Q: The target is archease from Thermoprotei: MDTGTMGRIVEVEHTADVMYIVEAQSLEKLFEYAALGMFRYISPDLSRVSPIIGVELTCRGIDLENLLYRWLEDLIILHDTRGLVFSRFIVKGIYRVEEGGEQSYILKGFAAGERYDPRKHAPGIVVKAVTYSQMAIERVGDLWRVSIVLDI

The starting nanobody, numbered sequentially, is: EVQLVESGGGVVQPGGSLRLSCAASGFTFSSYRMYWYRQAAGIERELIAAISITGYAYYVDSVKGRFTISRDNSENTMYLQMNSLRAEDTGLYYCARLAGDGRHYGPGGAMIWGQGTLVTVSS

A model of the two together, with the target as the first chain:
């Protein structure tokens, strides 16, 4: 037996990505949980984030994946530029619309949280971007499911 | 070192147009969301627009429909096309990138700023 060689563990940052899966009974809930999942990377303990500052959002997308992408990107932009960490998400509705013979989707939503405070809120990671990598919104039985890859 | 250099500012009449450029170096430009801010005299810098790594554009209400943000990743350059300019658009225009390197110590971490380019809208 060879016990004289000390091994080495090297953490490889081979992926600047994290991936998570969301399932929900409706598209509105799927989008809400997608946002919640992303913000758990940004601040791991969202129970510490009081939902006292609310923001209304309207997003448009050419399909559901594009709509989800825009929903999550808009939330990141608000986080980055206004210093807000969100802990509550409401998707009031996702509406299919037709304009000039082309289908699109509109999301009307709401997010609530507070200004980030490093003395109160758990530190997480910087989400640089939402990606389309592996993003496919699917029906799985009675549930909607999507995989989300974040560039960190 | 990360550098952002704005250009394209100038003097223009109301209703006119300008196109600003932000030349980036010292980082992988295509991997970062990029921002335009502006600063009028006596006021803090304000966000105007953002562009994601895939080209998705975000605008604040005051410039929607008049301004267009874009990027050319092969030239490491972001642009701001400004149309239907108004006197209240006068100010210094800055491009910015989030300063973080993948570690998160809090939201709204420091931005890396360019030097700014002046836009003056006057008759």
């Amino acid at each position: 037996m060879d016990t004289g060689t000390m091994g080495r563990i090297v953490e490889v940052e081979h992926t600047a990505d994290v991936m998570y899966i969301v399932e929900a009974q409706s598209l509105e809930k799927l989008f809400e949980y997608a946002a919640l999942g992303m913000f758990r990377y940004i601040s791991p303990d969202l129970s510490r984030v009081s939902p006292i500052i609310g923001v209304e959002l309207t997003c448009r997308g050419i399909d559901l994946e594009n709509l989800l992408y825009r929903w999550l990107e808009d939330l990141i932009i608000l986080h980055d530029t206004r210093g807000l960490v969100f802990s509550r998400f409401i998707v009031k509705g996702i509406y299919r619309v037709e304009e000039g013979g082309e289908q699109s989707y509109i999301l009307k939503g709401f997010a609530a949280g507070e200004r980030y405070d490093p003395r109160k809120h758990a530190p997480g990671i910087v989400v640089k971007a939402v990606t389309y990598s592996q993003m496919a919104i699917e029906r799985v039985g009675d549930l909607w499911r999507v995989s989300i890859v974040l560039d960190i | 070192e990360v550098q952002l250099v704005e250009s394209g500012g100038g003097v223009v009449q109301p209703g006119g147009s300008l196109r600003l450029s932000c030349a980036a170096s010292g980082f992988t430009f295509s991997s970062y969301r990029m921002y335009w801010y502006r600063q009028a005299a006596g006021i803090e810098r304000e966000l105007i627009a953002a562009i994601s790594i895939t080209g998705y554009a975000y605008y604040v209400d005051s410039v929607k429909g008049r301004f267009t943000i874009s990027r050319d990743n092969s030239e490491n350059t972001m642009y701001l096309q400004m149309n239907s300019l108004r006197a209240e658009d006068t100010g210094l225009y800055y491009c910015a990138r989030l300063a973080g390197d993948g570690r998160h110590y809090g939201p709204g971490g420091a931005m890396i700023w360019g030097q700014g380019t002046l836009v003056t809208v006057s008759s």

A: None of these binders has been made or tested; all structures and outcomes are computed.

Q: What is the binding outcome of changing the nanobody's Thr54 to Val, Gly102 to Leu and His104 to Tyr?

A: A large predicted reduction. Thr54 in CDR2 hydrogen-bonds to target Tyr69, which valine's side chain cannot do, while the two CDR3 residues only graze the target's Gly124 to Val126 loop. The variant cannot be placed reliably, so the cause is uncertain. The starting design remains the template, the best design so far.

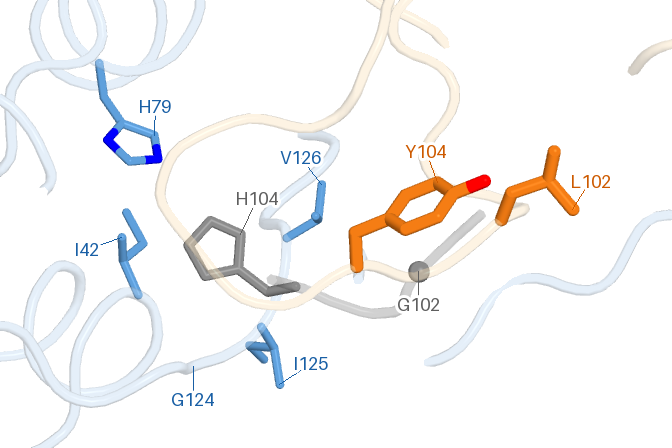
His104 to Tyr and Gly102 to Leu (old side chains gray, new orange), with target Gly124, Ile125 and Val126 in blue. Throughout, dashed lines are the polar contacts of just the one model drawn; the description keeps to bonds found in a majority of the models.

Q: How does a variant with Ile53 to Val and Gly100 to Tyr compare with the template in affinity?

A: It is predicted to outperform it by far. Binder position 53 touches target Ala129 either way. In CDR3, Gly100 has no steady contact, whereas tyrosine lies against target Val126 and Lys128, plausibly burying more surface. Both replacements enter the template.

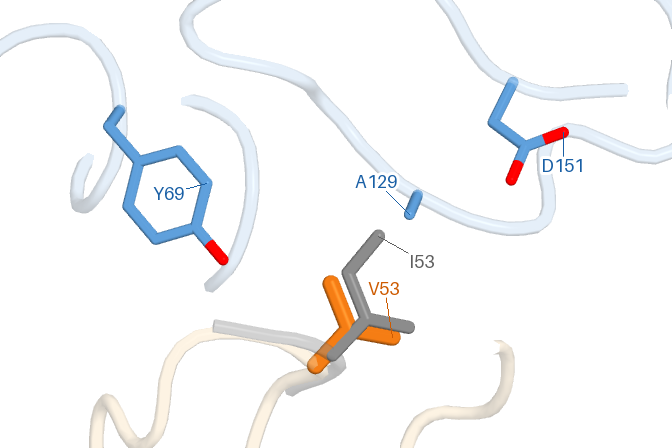
Ile53 to Val, with target Tyr69, Ala129 and Asp151.

Q: Do Tyr56 to Glu, Tyr58 to Phe and Leu98 to Pro weaken binding?

A: No, they strengthen predicted binding. In CDR2, Glu56 trades broad aromatic packing and a hydrogen bond to target Asp74 for a salt bridge with target Arg70 and hydrogen bonds to Asn66 and Tyr132. Binder Phe58 covers target Arg70 and Glu73 as well as Asp74 and Ile77, so the pair seems to divide the polar and packing roles. Binder position 98 still touches target Asp80. All three carry forward.

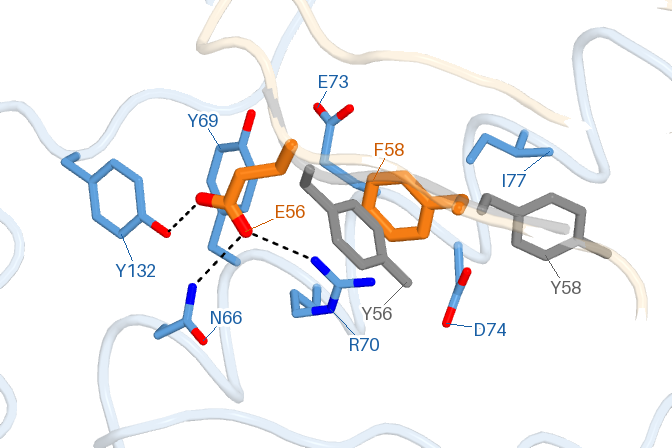
Tyr56 to Glu and Tyr58 to Phe, with target Asn66, Arg70, Ile77 and Tyr132.

Q: Will Tyr35 to Phe and Phe58 to Trp let the binder engage the target more strongly?

A: No, far less strongly in the prediction, with no dependable bound structure. Phe35 in CDR1 lacks the hydroxyl that bonds to target Asp80, and Trp58 may be too bulky against the target helix. Either could be responsible, and neither is kept.

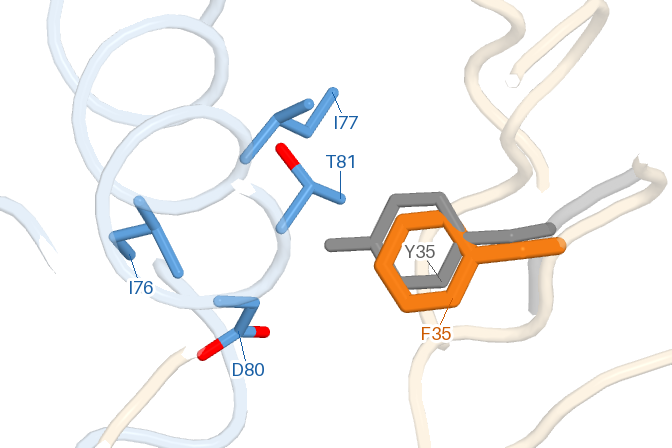
Tyr35 to Phe, with target Ile77, Asp80 and Thr81.

Q: What comes of Glu56 to Val, Arg103 to Tyr and Tyr105 to Val?

A: A reduction in computed binding, so the template stands. Val56 loses the hydrogen bonds and the salt bridge to target Arg70, a likely cost. In CDR3, position 103 stays marginal, while 105 leaves target His79 for Ile42, Tyr116, Pro123 and Gly124.

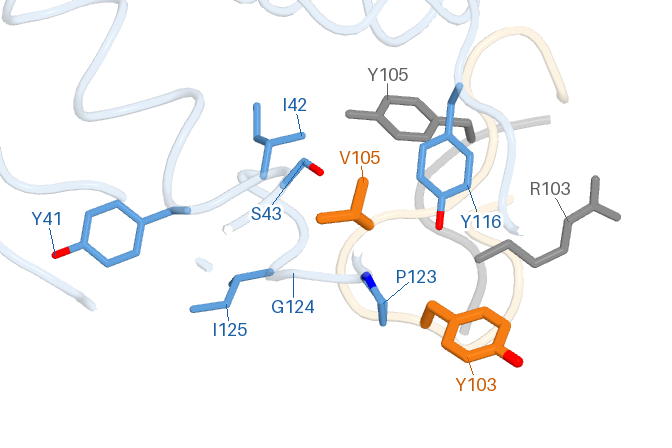
Tyr105 to Val and Arg103 to Tyr, old binder overlaid on the new pose, with target Ile42, Tyr116 and Pro123.

Q: How does Arg33 to Asn, with Ser52 to Thr and Glu56 to Leu, compare with the template?

A: Its predicted affinity falls far short, and it is dropped. Arg33 in CDR1 forms salt bridges with target Glu73 and Asp80, Ser52 bonds to target Tyr69, and Glu56 pairs with target Arg70. No trustworthy complex emerges, perhaps because both charged anchors are gone.

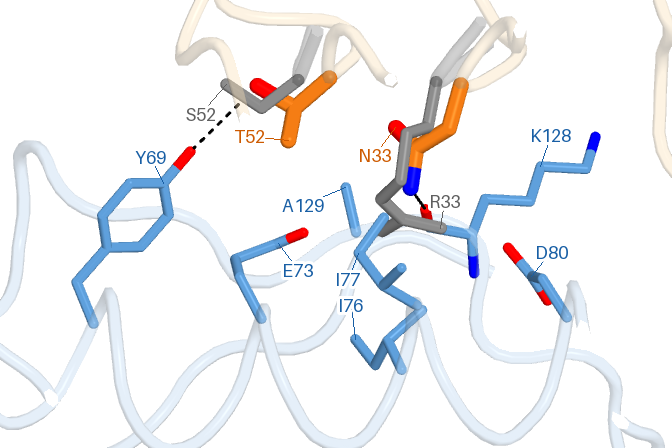
Arg33 to Asn and Ser52 to Thr, with target Tyr69, Glu73 and Asp80.

Q: Do Thr28 to Arg, Tyr35 to Phe and Glu56 to Arg weaken binding?

A: Yes, predicted binding drops sharply, and the template stays. The replacements remove the hydroxyls of residues bonded to target Glu13 and Asp80, and would put a positive charge beside target Arg70. Repulsion is plausible, but the variant's placement is too uncertain to tell.

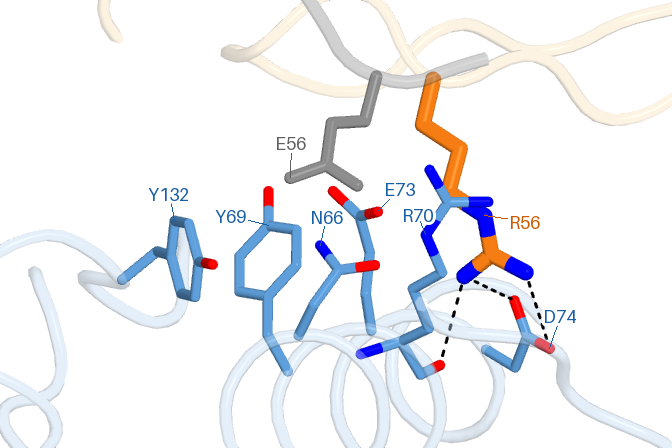
Glu56 to Arg, with target Asn66, Arg70 and Tyr132.

Q: Will Phe58 to Tyr, Tyr100 to Gly and Met111 to Phe give a stronger hold?

A: No, a much weaker one is expected. Tyr58 keeps only target Ile77, and Gly100 gives up target Val126 and Lys128. Phe111 in CDR3 touches target Asp80 and Thr81 just as methionine does, so the two reversions are the likelier causes. This step is discarded.

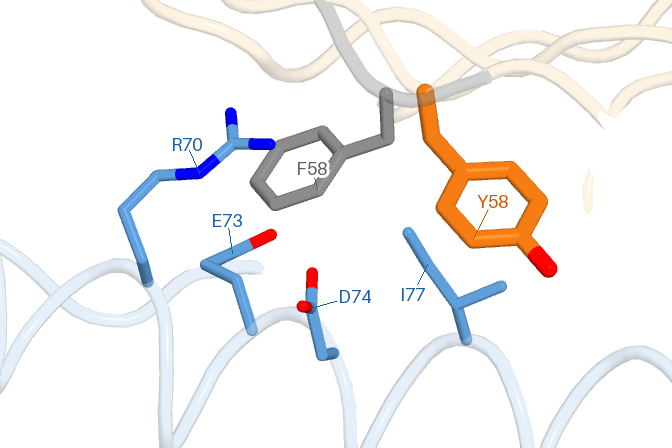
Phe58 to Tyr, with target Arg70, Glu73, Asp74 and Ile77.

Q: What is the outcome of Thr54 to Glu, Tyr105 to Ile and Ala110 to Arg?

A: An improvement in predicted binding. Binder Tyr105 rests only on target His79, while isoleucine adds a backbone hydrogen bond there and reaches target Ile42, Tyr116, Pro123 and Gly124, apparently fitting this largely nonpolar patch. Glu54 loses the hydrogen bond to target Tyr69 but lies against it and Tyr132. Arg110 in CDR3 finds no lasting partner. All three join the template.

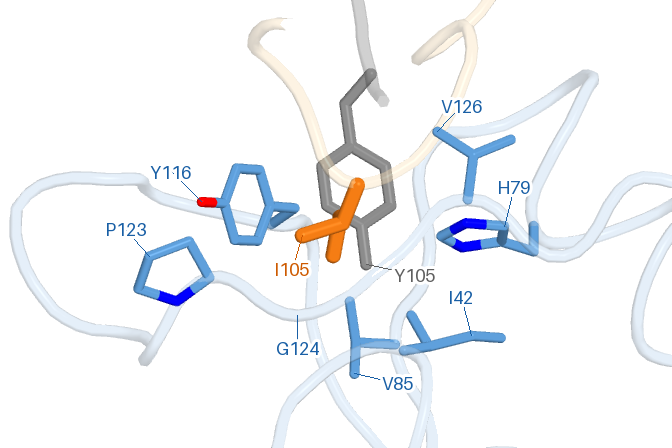
Tyr105 to Ile, old binder overlaid on the new pose, with target Ile42, His79, Tyr116 and Pro123.

Q: How do Tyr32 to Thr, Arg33 to Asn and Phe58 to Leu measure up to the template?

A: They fall far short in modelled affinity and are not kept. In CDR1, Thr32 loses target Lys128, and Asn33 offers a hydrogen bond to target Glu73 in place of arginine's salt bridges. Leu58 retains only target Ile77. These smaller side chains appear to lack the reach or charge required.

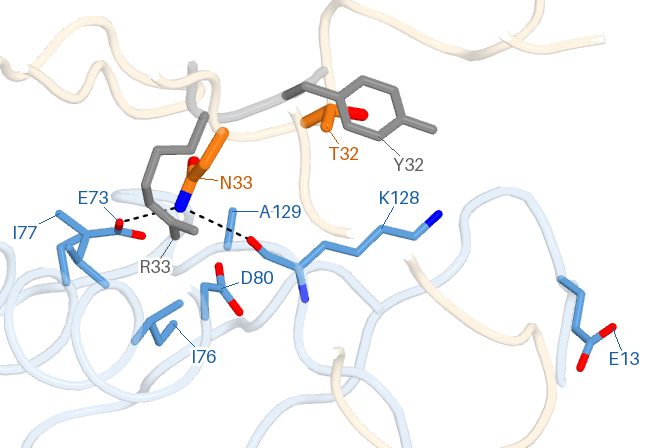
Arg33 to Asn and Tyr32 to Thr, with target Glu73, Asp80 and Lys128.

Q: Do Ala57 to Tyr and Ile105 to Val weaken binding?

A: Yes, greatly, according to the prediction. Position 57 in CDR2 keeps its backbone bond to target Arg70, but the shorter Val105 loses target His79, Pro123 and Gly124. That suggests an underfilled patch, though a cost from the tyrosine cannot be excluded. The template is unchanged.

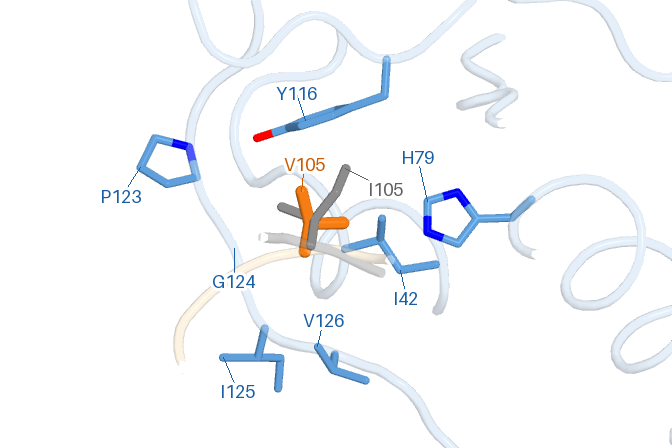
Ile105 to Val, with target Ile42, His79, Tyr116 and Pro123.

Q: Will Tyr100 to Arg and Gly109 to Gln make the binder engage more strongly?

A: No, less strongly as computed, so both are dropped. Arg100 only brushes target Glu13 and Val126, where the ring covers Val126 and Lys128. Gln109 in CDR3 loses the backbone-to-backbone bond with target Asp80, which may need glycine's flexibility.

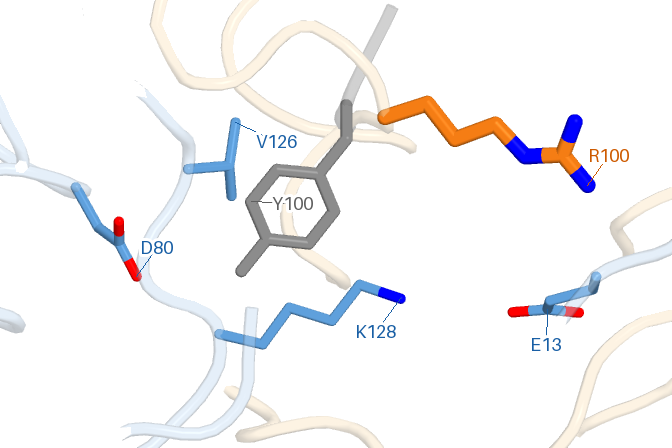
Tyr100 to Arg, with target Glu13, Val126 and Lys128.

Q: What happens to binding with Ser52 to Ile and Glu56 to Trp?

A: A large reduction is predicted. Both new side chains touch the target helix, but Ile52 loses the hydrogen bond to target Tyr69, and Trp56 the polar links to target Asn66, Arg70 and Tyr132. Hydrophobic bulk seems a poor substitute here, and the template holds.

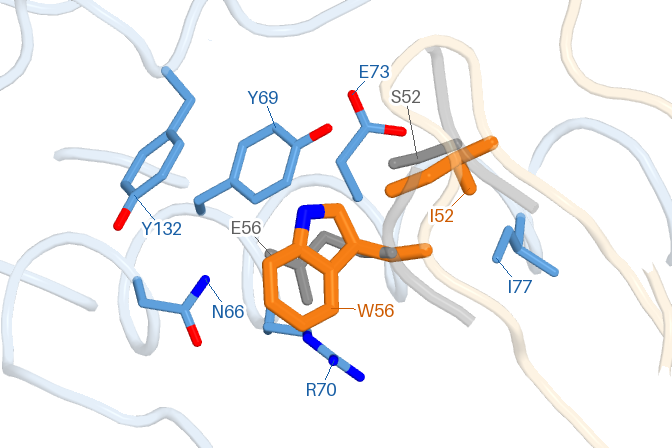
Glu56 to Trp and Ser52 to Ile, with target Asn66, Tyr69, Arg70 and Tyr132.

Q: How does a step with Val53 to Thr, Glu56 to Tyr and Phe58 to Tyr compare?

A: It falls short of the template in predicted affinity and is set aside. Thr53 loosens its contact with target Ala129, Tyr56 swaps polar bonds for packing alone, and Tyr58 again meets only target Ile77. Each may contribute.

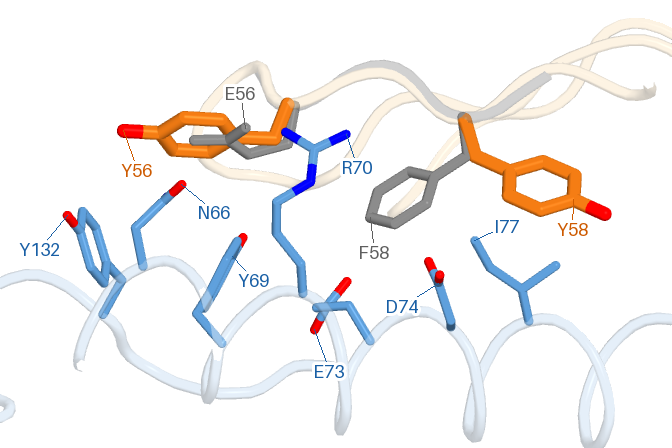
Glu56 to Tyr and Phe58 to Tyr, with target Asn66, Arg70, Ile77 and Tyr132.

Q: Do Glu56 to Asp and Ile105 to Trp weaken binding?

A: Yes, by a wide predicted margin, so neither is kept. Asp56 preserves the salt bridge with target Arg70 but seems too short to bond with Asn66 and Tyr132. Trp105 touches only target Tyr116, probably being too large for the patch.

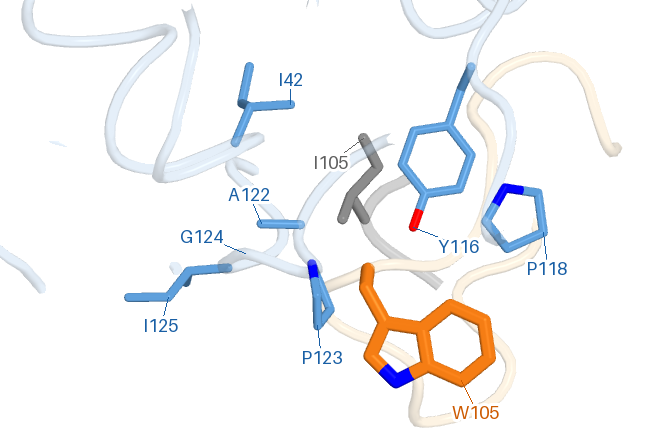
Ile105 to Trp, with target Ile42, Tyr116, Pro123 and Gly124.

Q: Which design is best overall?

A: The template carrying Ile53 to Val, Thr54 to Glu, Tyr56 to Glu, Tyr58 to Phe, Leu98 to Pro, Gly100 to Tyr, Tyr105 to Ile and Ala110 to Arg. It is predicted to bind far better than the start, with a confidently modelled interface.

Its sequence is: EVQLVESGGGVVQPGGSLRLSCAASGFTFSSYRMYWYRQAAGIERELIAAISVEGEAFYVDSVKGRFTISRDNSENTMYLQMNSLRAEDTGLYYCARPAYDGRHIGPGGRMIWGQGTLVTVSS

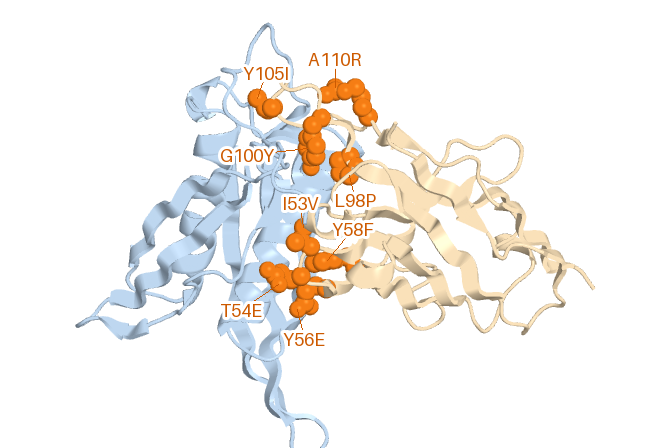
The final complex, target pale blue and binder pale orange, with side chains that differ from the start as orange spheres.

Q: What does this target want from a binder?

A: The predictions favor matched charges and hydrogen bonds along the target helix: binder Arg33 against target Glu73 and Asp80, binder Tyr35 against target Asp80, binder Ser52 against target Tyr69, and binder Glu56 reaching target Asn66, Arg70 and Tyr132.

Around these, they favor well-fitted packing: binder Phe58 across the helix, binder Tyr32 and Tyr100 on target Lys128, and binder Ile105 among target Ile42, His79, Tyr116 and Pro123. Binder Gly109 adds a backbone bond.

They disfavor variants that strip the polar anchors, shorten Glu56 or remove its negative charge, replace Phe58, or make Ile105 smaller or much larger. Because every step combines replacements, each single-position preference remains an inference.